# A minibinder along the strand of a zinicin-like metallopeptidase

A methionine on an exposed strand sits at the centre of this site, offering its backbone to a binder strand and its side chain to a binder helix. It belongs to the target, a zinicin-like metallopeptidase from Corynebacterium.

Target sequence: MAVPRYRTRSLRFDQAVLEAYAPLQNAYFDQLAGVDLAVDTVPRMRLRADMTVLPDDIVADGPVPLGRILQAGVDSQGLPTRARIVIFRAPVEQRCTNAYERAELLTWILTALIANYLNVSPEDIDSGFEY

Starting 85-residue minibinder: DNGRIVEAFVEENDDGSFTLAINDIRKILSKKDADLLGKMIEEDFQKFKSIFKDLFIKQGVNDKLADLLADMMLEAILILVKERQ

Predicted complex (target, then binder):
Amino acid sequence: MAVPRYRTRSLRFDQAVLEAYAPLQNAYFDQLAGVDLAVDTVPRMRLRADMTVLPDDIVADGPVPLGRILQAGVDSQGLPTRARIVIFRAPVEQRCTNAYERAELLTWILTALIANYLNVSPEDIDSGFEY
Amino acid sequence: DNGRIVEAFVEENDDGSFTLAINDIRKILSKKDADLLGKMIEEDFQKFKSIFKDLFIKQGVNDKLADLLADMMLEAILILVKERQ
Repeated sequence: MAVPRYRTRSLRFDQAVLEAYAPLQNAYFDQLAGVDLAVDTVPRMRLRADMTVLPDDIVADGPVPLGRILQAGVDSQGLPTRARIVIFRAPVEQRCTNAYERAELLTWILTALIANYLNVSPEDIDSGFEY
Repeated sequence: DNGRIVEAFVEENDDGSFTLAINDIRKILSKKDADLLGKMIEEDFQKFKSIFKDLFIKQGVNDKLADLLADMMLEAILILVKERQ
């Protein structure tokens, strides 16, 4: 019998992301209605091949991506796609020693991504925001 | 404005196999081969970084971005292997 994978970590992280997102979602309900929220264990990259630096729609700690906002568009079949915020769990967890630090970092990431999506300054969302 | 996009990821499938993706190229590694690759990367990270970086360069990715994506893919493999043990 295979040992069950420990899934409680993933569920706790997903819940922490939802908890950090809820106040922002409530504050910007109409503007975020078309935005999906997802968590990937590891980063997934979709970038222009000629880029030399990470684009502003990726929130990173130096070279390490922590999350990304993908704008709405169309897929290869011409069907519409929704905007999507993606949080990268492993890099976030590697930077946190407790639930408080995790919540704080997730709020920081989400504020920056939502500001990018809304085309406003992060300080407009959180007056104390620092990069 | 140009249409040339690079896509890169590693995904663990339900059966423990990994899908390694660079643009339209997909390689599926069995659970055994994925675990072996993780061990080999731990033993000689720079060798596999060079291999992956060359794959990105062949896809038309500039040197700096290819270096970043190669690191990202190797780290993703190591993380996914570690977390299932």

Structures and outcomes here are all model predictions, and experiments might show something different.

The binder's first strand and the loop before it pair with the backbone of target Met45, Leu47 and Ala49. Its third helix lies alongside, running from target Leu54 past Val42 to Arg9 and Arg89. Each round edits the parent, meaning the best binder so far.

## The ends of the third helix

Round 1 changes asparagine 2 to tyrosine and glutamate 83 to proline. The variant's predicted affinity is far lower than the parent's, and it cannot be placed reliably. Binder Asn2 only grazes target Arg48 and Asp50, whereas Glu83 forms salt bridges with target Arg9 and Arg89. Proline removes that charge and may fray the helix, though the tyrosine could share the blame.

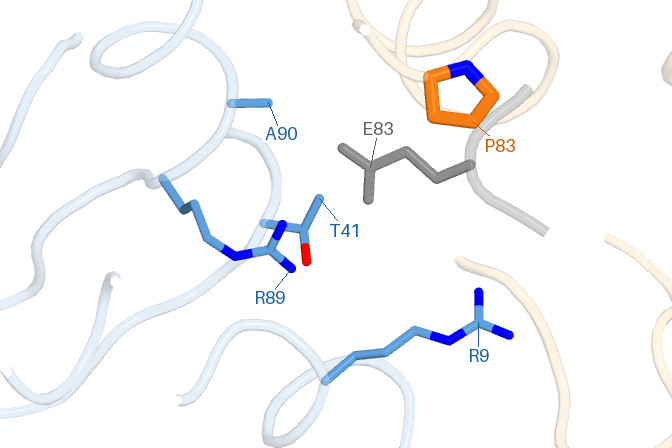
Glutamate 83 to proline, with the old side chain gray, the new one orange, and target Arg9, Thr41, Arg89 and Ala90 blue. Only one of the repeated predictions is pictured each time, with dashes for its possible hydrogen bonds; only those that persist from model to model count as bonds in the text.

In round 2, as a result of changing glycine 60 to proline and lysine 64 to arginine, much predicted affinity is lost. Arg64 settles against target Thr52, but position 60 loses its faint contact with target Ala49, and binder Val6 shifts from target Leu47 to Ala49. Proline may distort the loop before the helix, although the edits are not separated.

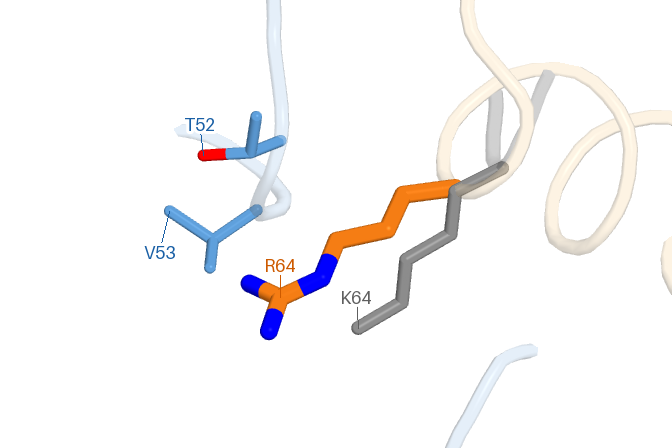
Lysine 64 to arginine, beside target Thr52 and Val53.

Round 3 changes asparagine 62 to serine, and the modelled interaction is preserved. Asn62 hydrogen-bonds to the backbone of target Ala49 and Met51. The shorter serine keeps only the Met51 bond, while binder Leu65 gains contact with that methionine, perhaps compensating. The edit is not carried forward.

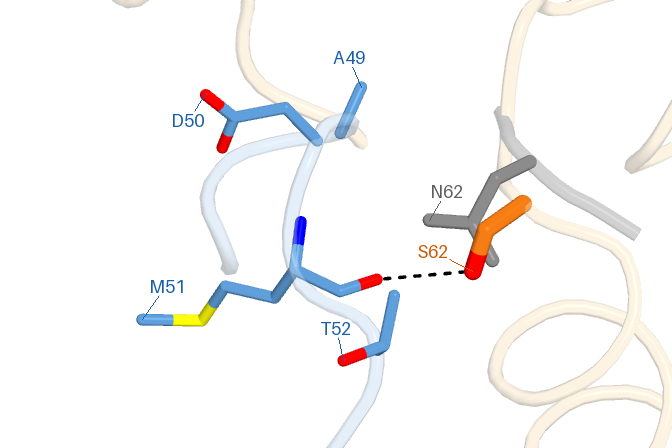
Asparagine 62 to serine, beside target Ala49 through Thr52.

## The helix face and the amino terminus

Round 4 changes leucine 68 to aspartate and alanine 76 to arginine. In predicted binding this is a large step backward, leaving no trustworthy arrangement of the complex. In the parent, Leu68 rests on target Leu54 and Ala76 on target Val42. Both edits put charge against hydrocarbon, where shedding water is probably costly.

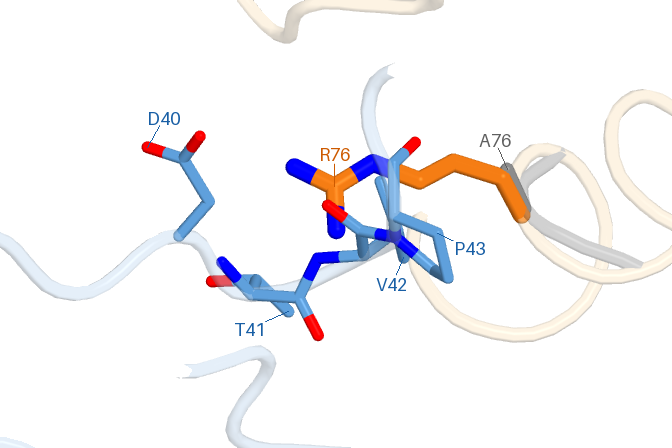
Alanine 76 to arginine, laid onto the parent's pose near target Asp40 through Pro43.

Round 5 changes aspartate 1 to serine and asparagine 2 to leucine. Computed affinity is far below the parent's, and the binder docks differently. Neither new residue holds the target steadily, and the old pair offers only Asn2's glancing contact, so local contacts do not explain the loss.

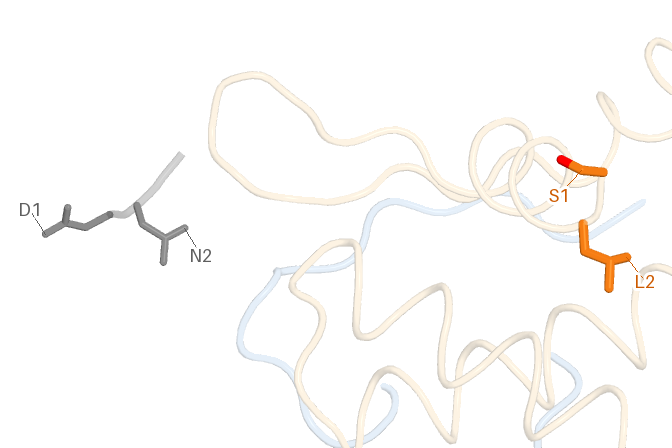
Aspartate 1 to serine and asparagine 2 to leucine, with the parent laid onto the new pose.

In round 6, on changing leucine 65 to methionine, predicted affinity is gained. Leu65 leans on target Ala49, whereas Met65 reaches target Leu47, Met51, Thr52, Val53 and Leu54. Its long, flexible, unbranched side chain apparently follows this curved stretch of the target better. Met65 joins the parent.

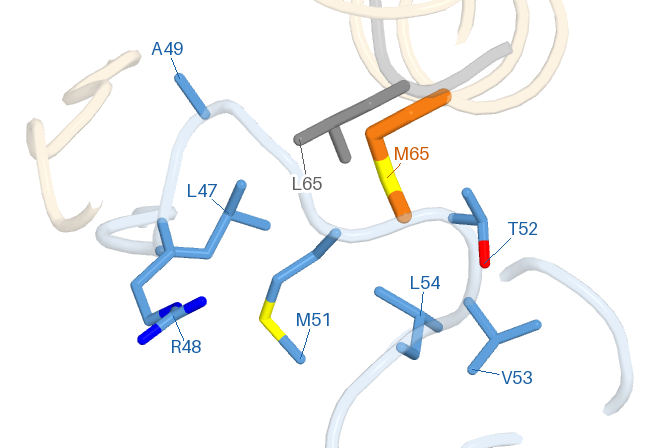
Leucine 65 to methionine, among target Leu47 through Leu54.

## The paired strands and their neighbours

Round 7 changes phenylalanine 9 to valine and alanine 76 to proline, and the modelled interaction is greatly weakened. The positions still meet target Arg44 and Val42, respectively, but binder Met65 loses target Val53 and Leu54. Proline may bend the helix, and valine offers the arginine less surface than a ring does; either could matter.

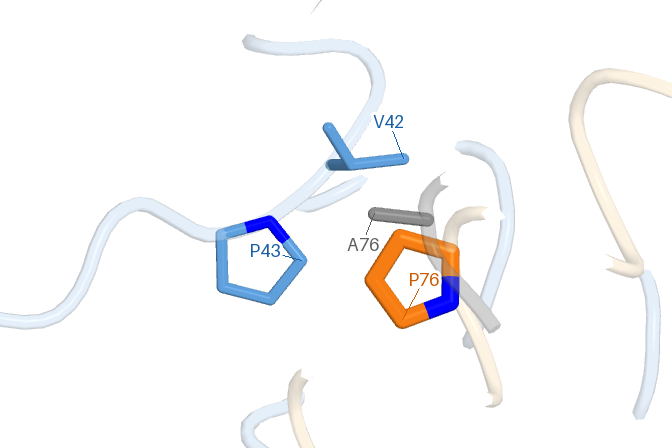
Alanine 76 to proline, beside target Val42 and Pro43.

Round 8, alanine 8 to valine, is a step backward in predicted binding. The backbone hydrogen bond to target Met45 survives, and binder Asn2 even gains one to target Asp50. The contacts give no clear reason, though a branched side chain may be cramped here.

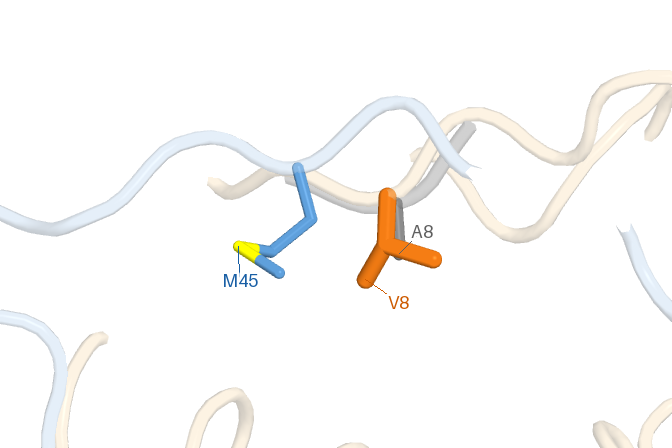
Alanine 8 to valine, beside target Met45.

Round 9 changes glutamate 11 to glutamine and leucine 80 to valine. The variant's expected affinity is much lower than the parent's. Neutral Gln11 gives up the salt bridge to target Arg44, and the shorter Val80 keeps target Val42 but no longer reaches Thr41. Both losses plausibly contribute.

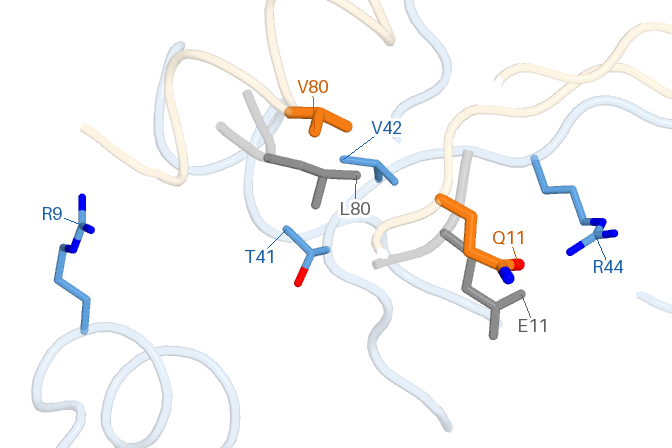
Leucine 80 to valine and glutamate 11 to glutamine, with target Arg9, Thr41, Val42 and Arg44.

In round 10, on changing aspartate 1 to asparagine, predicted affinity is neither gained nor lost. Neither residue has a lasting contact with the target, so this charge seems unimportant. The parent stays as it is.

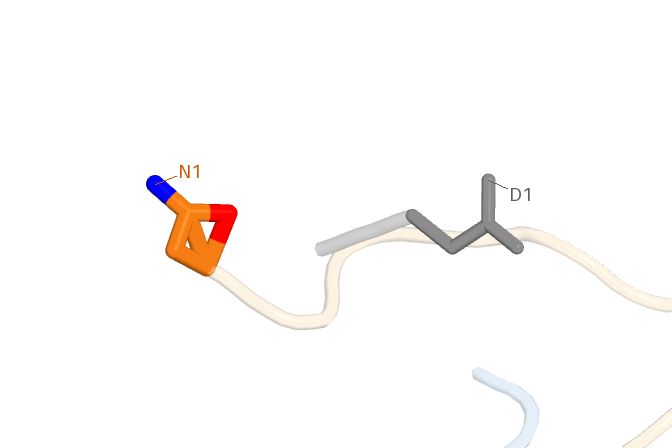
Aspartate 1 to asparagine, with the parent laid onto the new pose.

## Around the target's Ala49 loop

Round 11 changes arginine 4 to lysine and asparagine 62 to glutamine, and the modelled interaction is strengthened. Position 4 keeps its backbone bond to target Ala49. In this parent, Asn62 bonds to the backbone of target Met51 and touches Thr52; Gln62 instead pairs backbone to backbone with target Ala49 and lies against Asp50 and Thr52. The visible change is at position 62, but neither edit is tested alone. Both are carried forward.

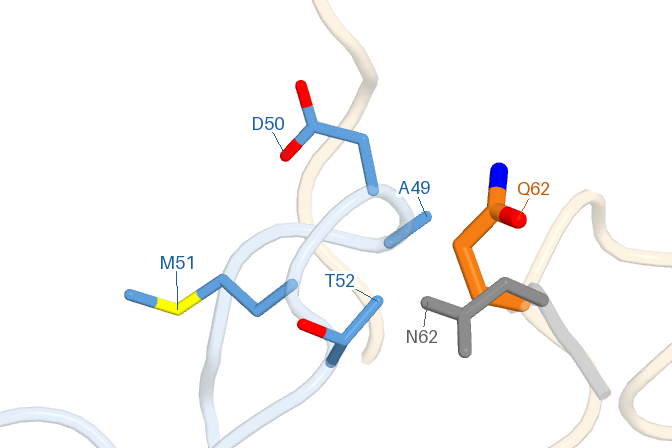
Asparagine 62 to glutamine, beside target Ala49 through Thr52.

Round 12 changes isoleucine 5 to glutamate and methionine 65 to phenylalanine. For predicted binding, this is a large setback. Ile5 lies across target Arg46, Leu47 and Arg48; Glu5 gains a salt bridge to Arg46 but lets go of Arg48. Phe65 retains the methionine's partners, yet binder Leu69 leaves target Met45. The rigid ring may prop up the helix, or glutamate may suit the strand poorly.

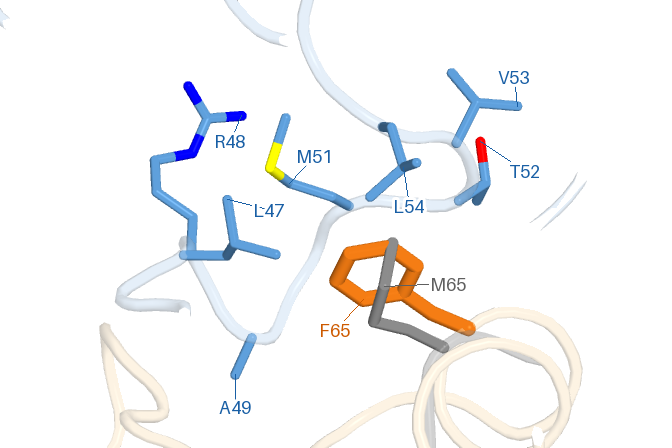
Methionine 65 to phenylalanine, among target Leu47 through Leu54.

Round 13 tries alanine 8 to valine on the current parent. Computed affinity is again lower. The backbone bond to target Met45 holds, while binder Val6 slides from target Leu47 to Ala49. The same result in two backgrounds suggests that position 8 has little spare room.

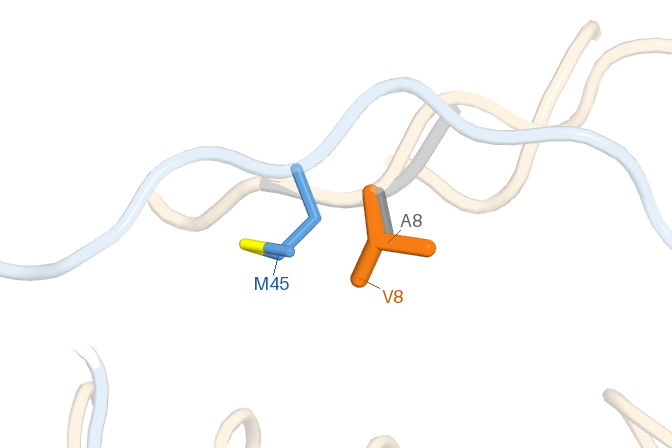
Alanine 8 to valine, next to target Met45.

In round 14, as a result of changing alanine 8 to valine and glutamine 62 to serine, a great deal of predicted affinity is lost. Val8 still bonds to target Met45. Ser62 keeps target Ala49 but trades contact with Asp50 and Thr52 for a bond to the Met51 backbone, and binder Leu68 leaves target Leu54. The drop exceeds that from valine alone, so serine may add a cost in this combination.

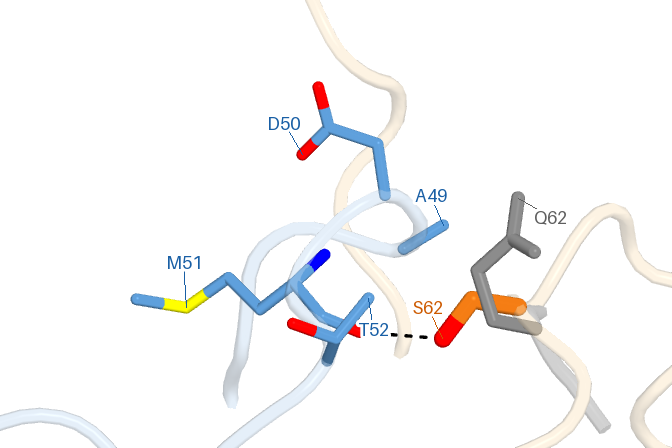
Glutamine 62 to serine, beside target Ala49 through Thr52.

Round 15 changes glycine 60 to valine, and the modelled interaction is severely weakened. Gly60 only skims target Ala49, yet replacing it costs binder Gln62 its bond to that residue and its contact with target Asp50. Glycine probably permits a loop shape that other residues resist, which also fits the proline of round 2.

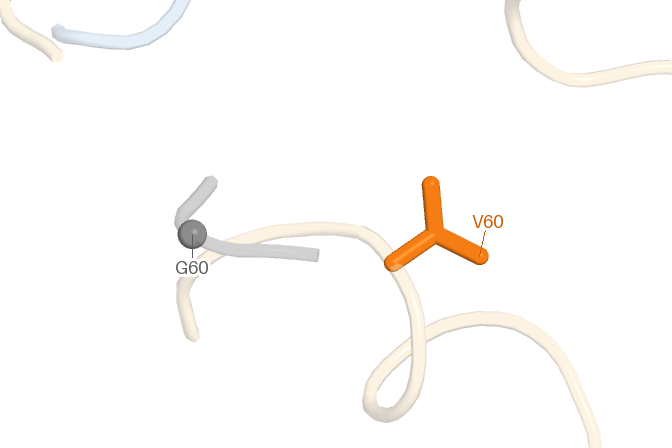
Glycine 60 to valine, with the parent laid onto the new pose.

## Strand and helix, from target Val42 to Leu54

Round 16 changes valine 10 to isoleucine and glutamate 11 to serine, a large step backward in predicted binding. Position 10 remains at the fringe of target Val42, while Ser11 loses the salt bridge to target Arg44. Together with round 9 this points to Glu11, though each round includes another edit.

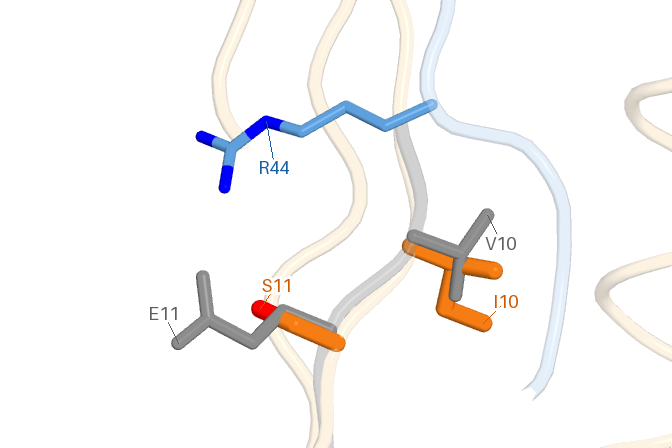
Glutamate 11 to serine and valine 10 to isoleucine, near target Arg44.

Round 17 changes valine 6 to glutamate and methionine 65 to valine. Expected affinity is far lower than the parent's, and the binder finds no dependable placement. Val6 and Met65 both cover target Leu47 in the parent. Charging one and shortening the other likely dismantles that hydrophobic cluster.

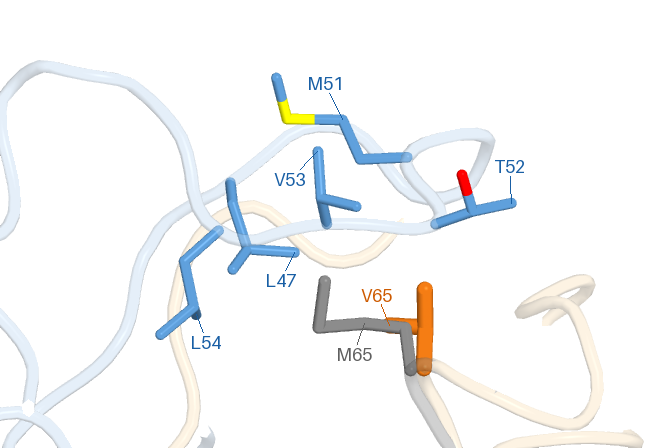
Methionine 65 to valine, laid onto the parent's pose near target Leu47 and Met51 through Leu54.

In round 18, on changing aspartate 1 to asparagine and alanine 76 to isoleucine, much predicted affinity is gained. Ala76 touches only target Val42, whereas Ile76 also covers Pro43. Contacts shift along the helix: binder Lys64, Asp71 and Met72 pick up target Thr52, Pro63 and Pro65, respectively, while binder Met65, Met72 and Ile79 release target Leu54, Pro43 and Val42. Since Asn1 alone is neutral in round 10, the likely cause is isoleucine filling hydrophobic space that alanine leaves open. Both edits enter the parent.

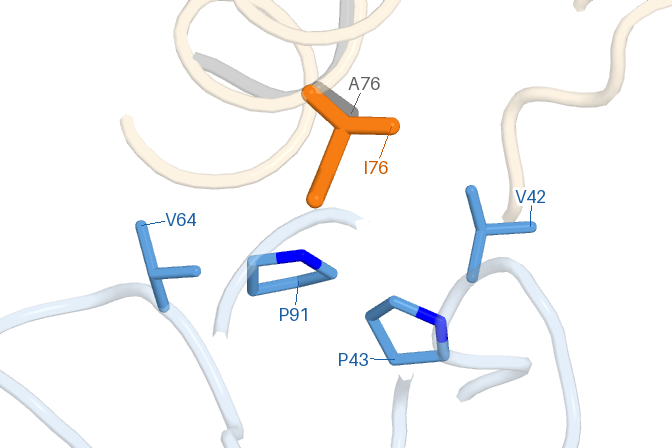
Alanine 76 to isoleucine, with the parent laid onto the new pose near target Val42, Pro43, Val64 and Pro91.

Round 19 changes glutamine 62 to serine, and the modelled interaction is preserved. Ser62 keeps the backbone bond to target Ala49 and the contact with Asp50, exchanging Thr52 for a bond to the Met51 backbone. Any cost of serine in round 14 therefore seems to depend on context. The parent keeps Gln62.

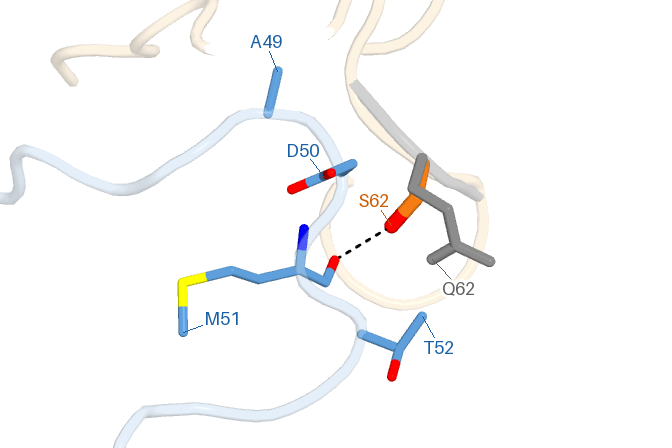
Glutamine 62 to serine, next to target Ala49 through Thr52.

## The whole interface

The best design is that of round 18, carrying Asn1, Lys4, Gln62, Met65 and Ile76. It is predicted to bind far better than the start, with a confidently modelled interface.

Final sequence: NNGKIVEAFVEENDDGSFTLAINDIRKILSKKDADLLGKMIEEDFQKFKSIFKDLFIKQGVQDKMADLLADMMLEIILILVKERQ

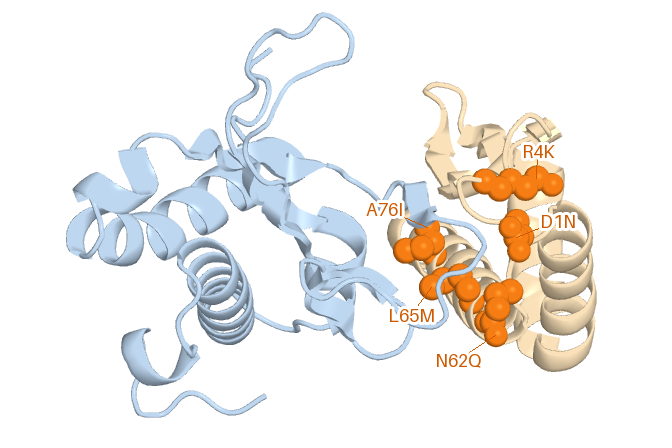
The final complex, with the target pale blue, the binder pale orange, and side chains that differ from the start as orange spheres.

The predictions favor a binder whose positions 4, 6 and 8 pair with the backbone of target Ala49, Leu47 and Met45. Along that strand they favor hydrophobic side chains at 5 and 6, a small alanine at 8, and Phe9 and acidic Glu11 against target Arg44, though only position 8 is tested alone. The loop before the helix does best with glycine at 60 and accepts several neutral polar residues at 62.

On the helix, they favor flexible methionine at 65 against target Leu47, Met51 and Val53, and isoleucine at 76 over target Val42 and Pro43. Binder Leu68, Leu69, Met72, Ile79 and Leu80 complete the nonpolar face, and Glu83 meets target Arg9 and Arg89. They disfavor designs that put charge on the hydrophobic contacts, place proline in the helix or its preceding loop, enlarge positions 8 or 60, or give up the existing salt bridges to the target's arginines.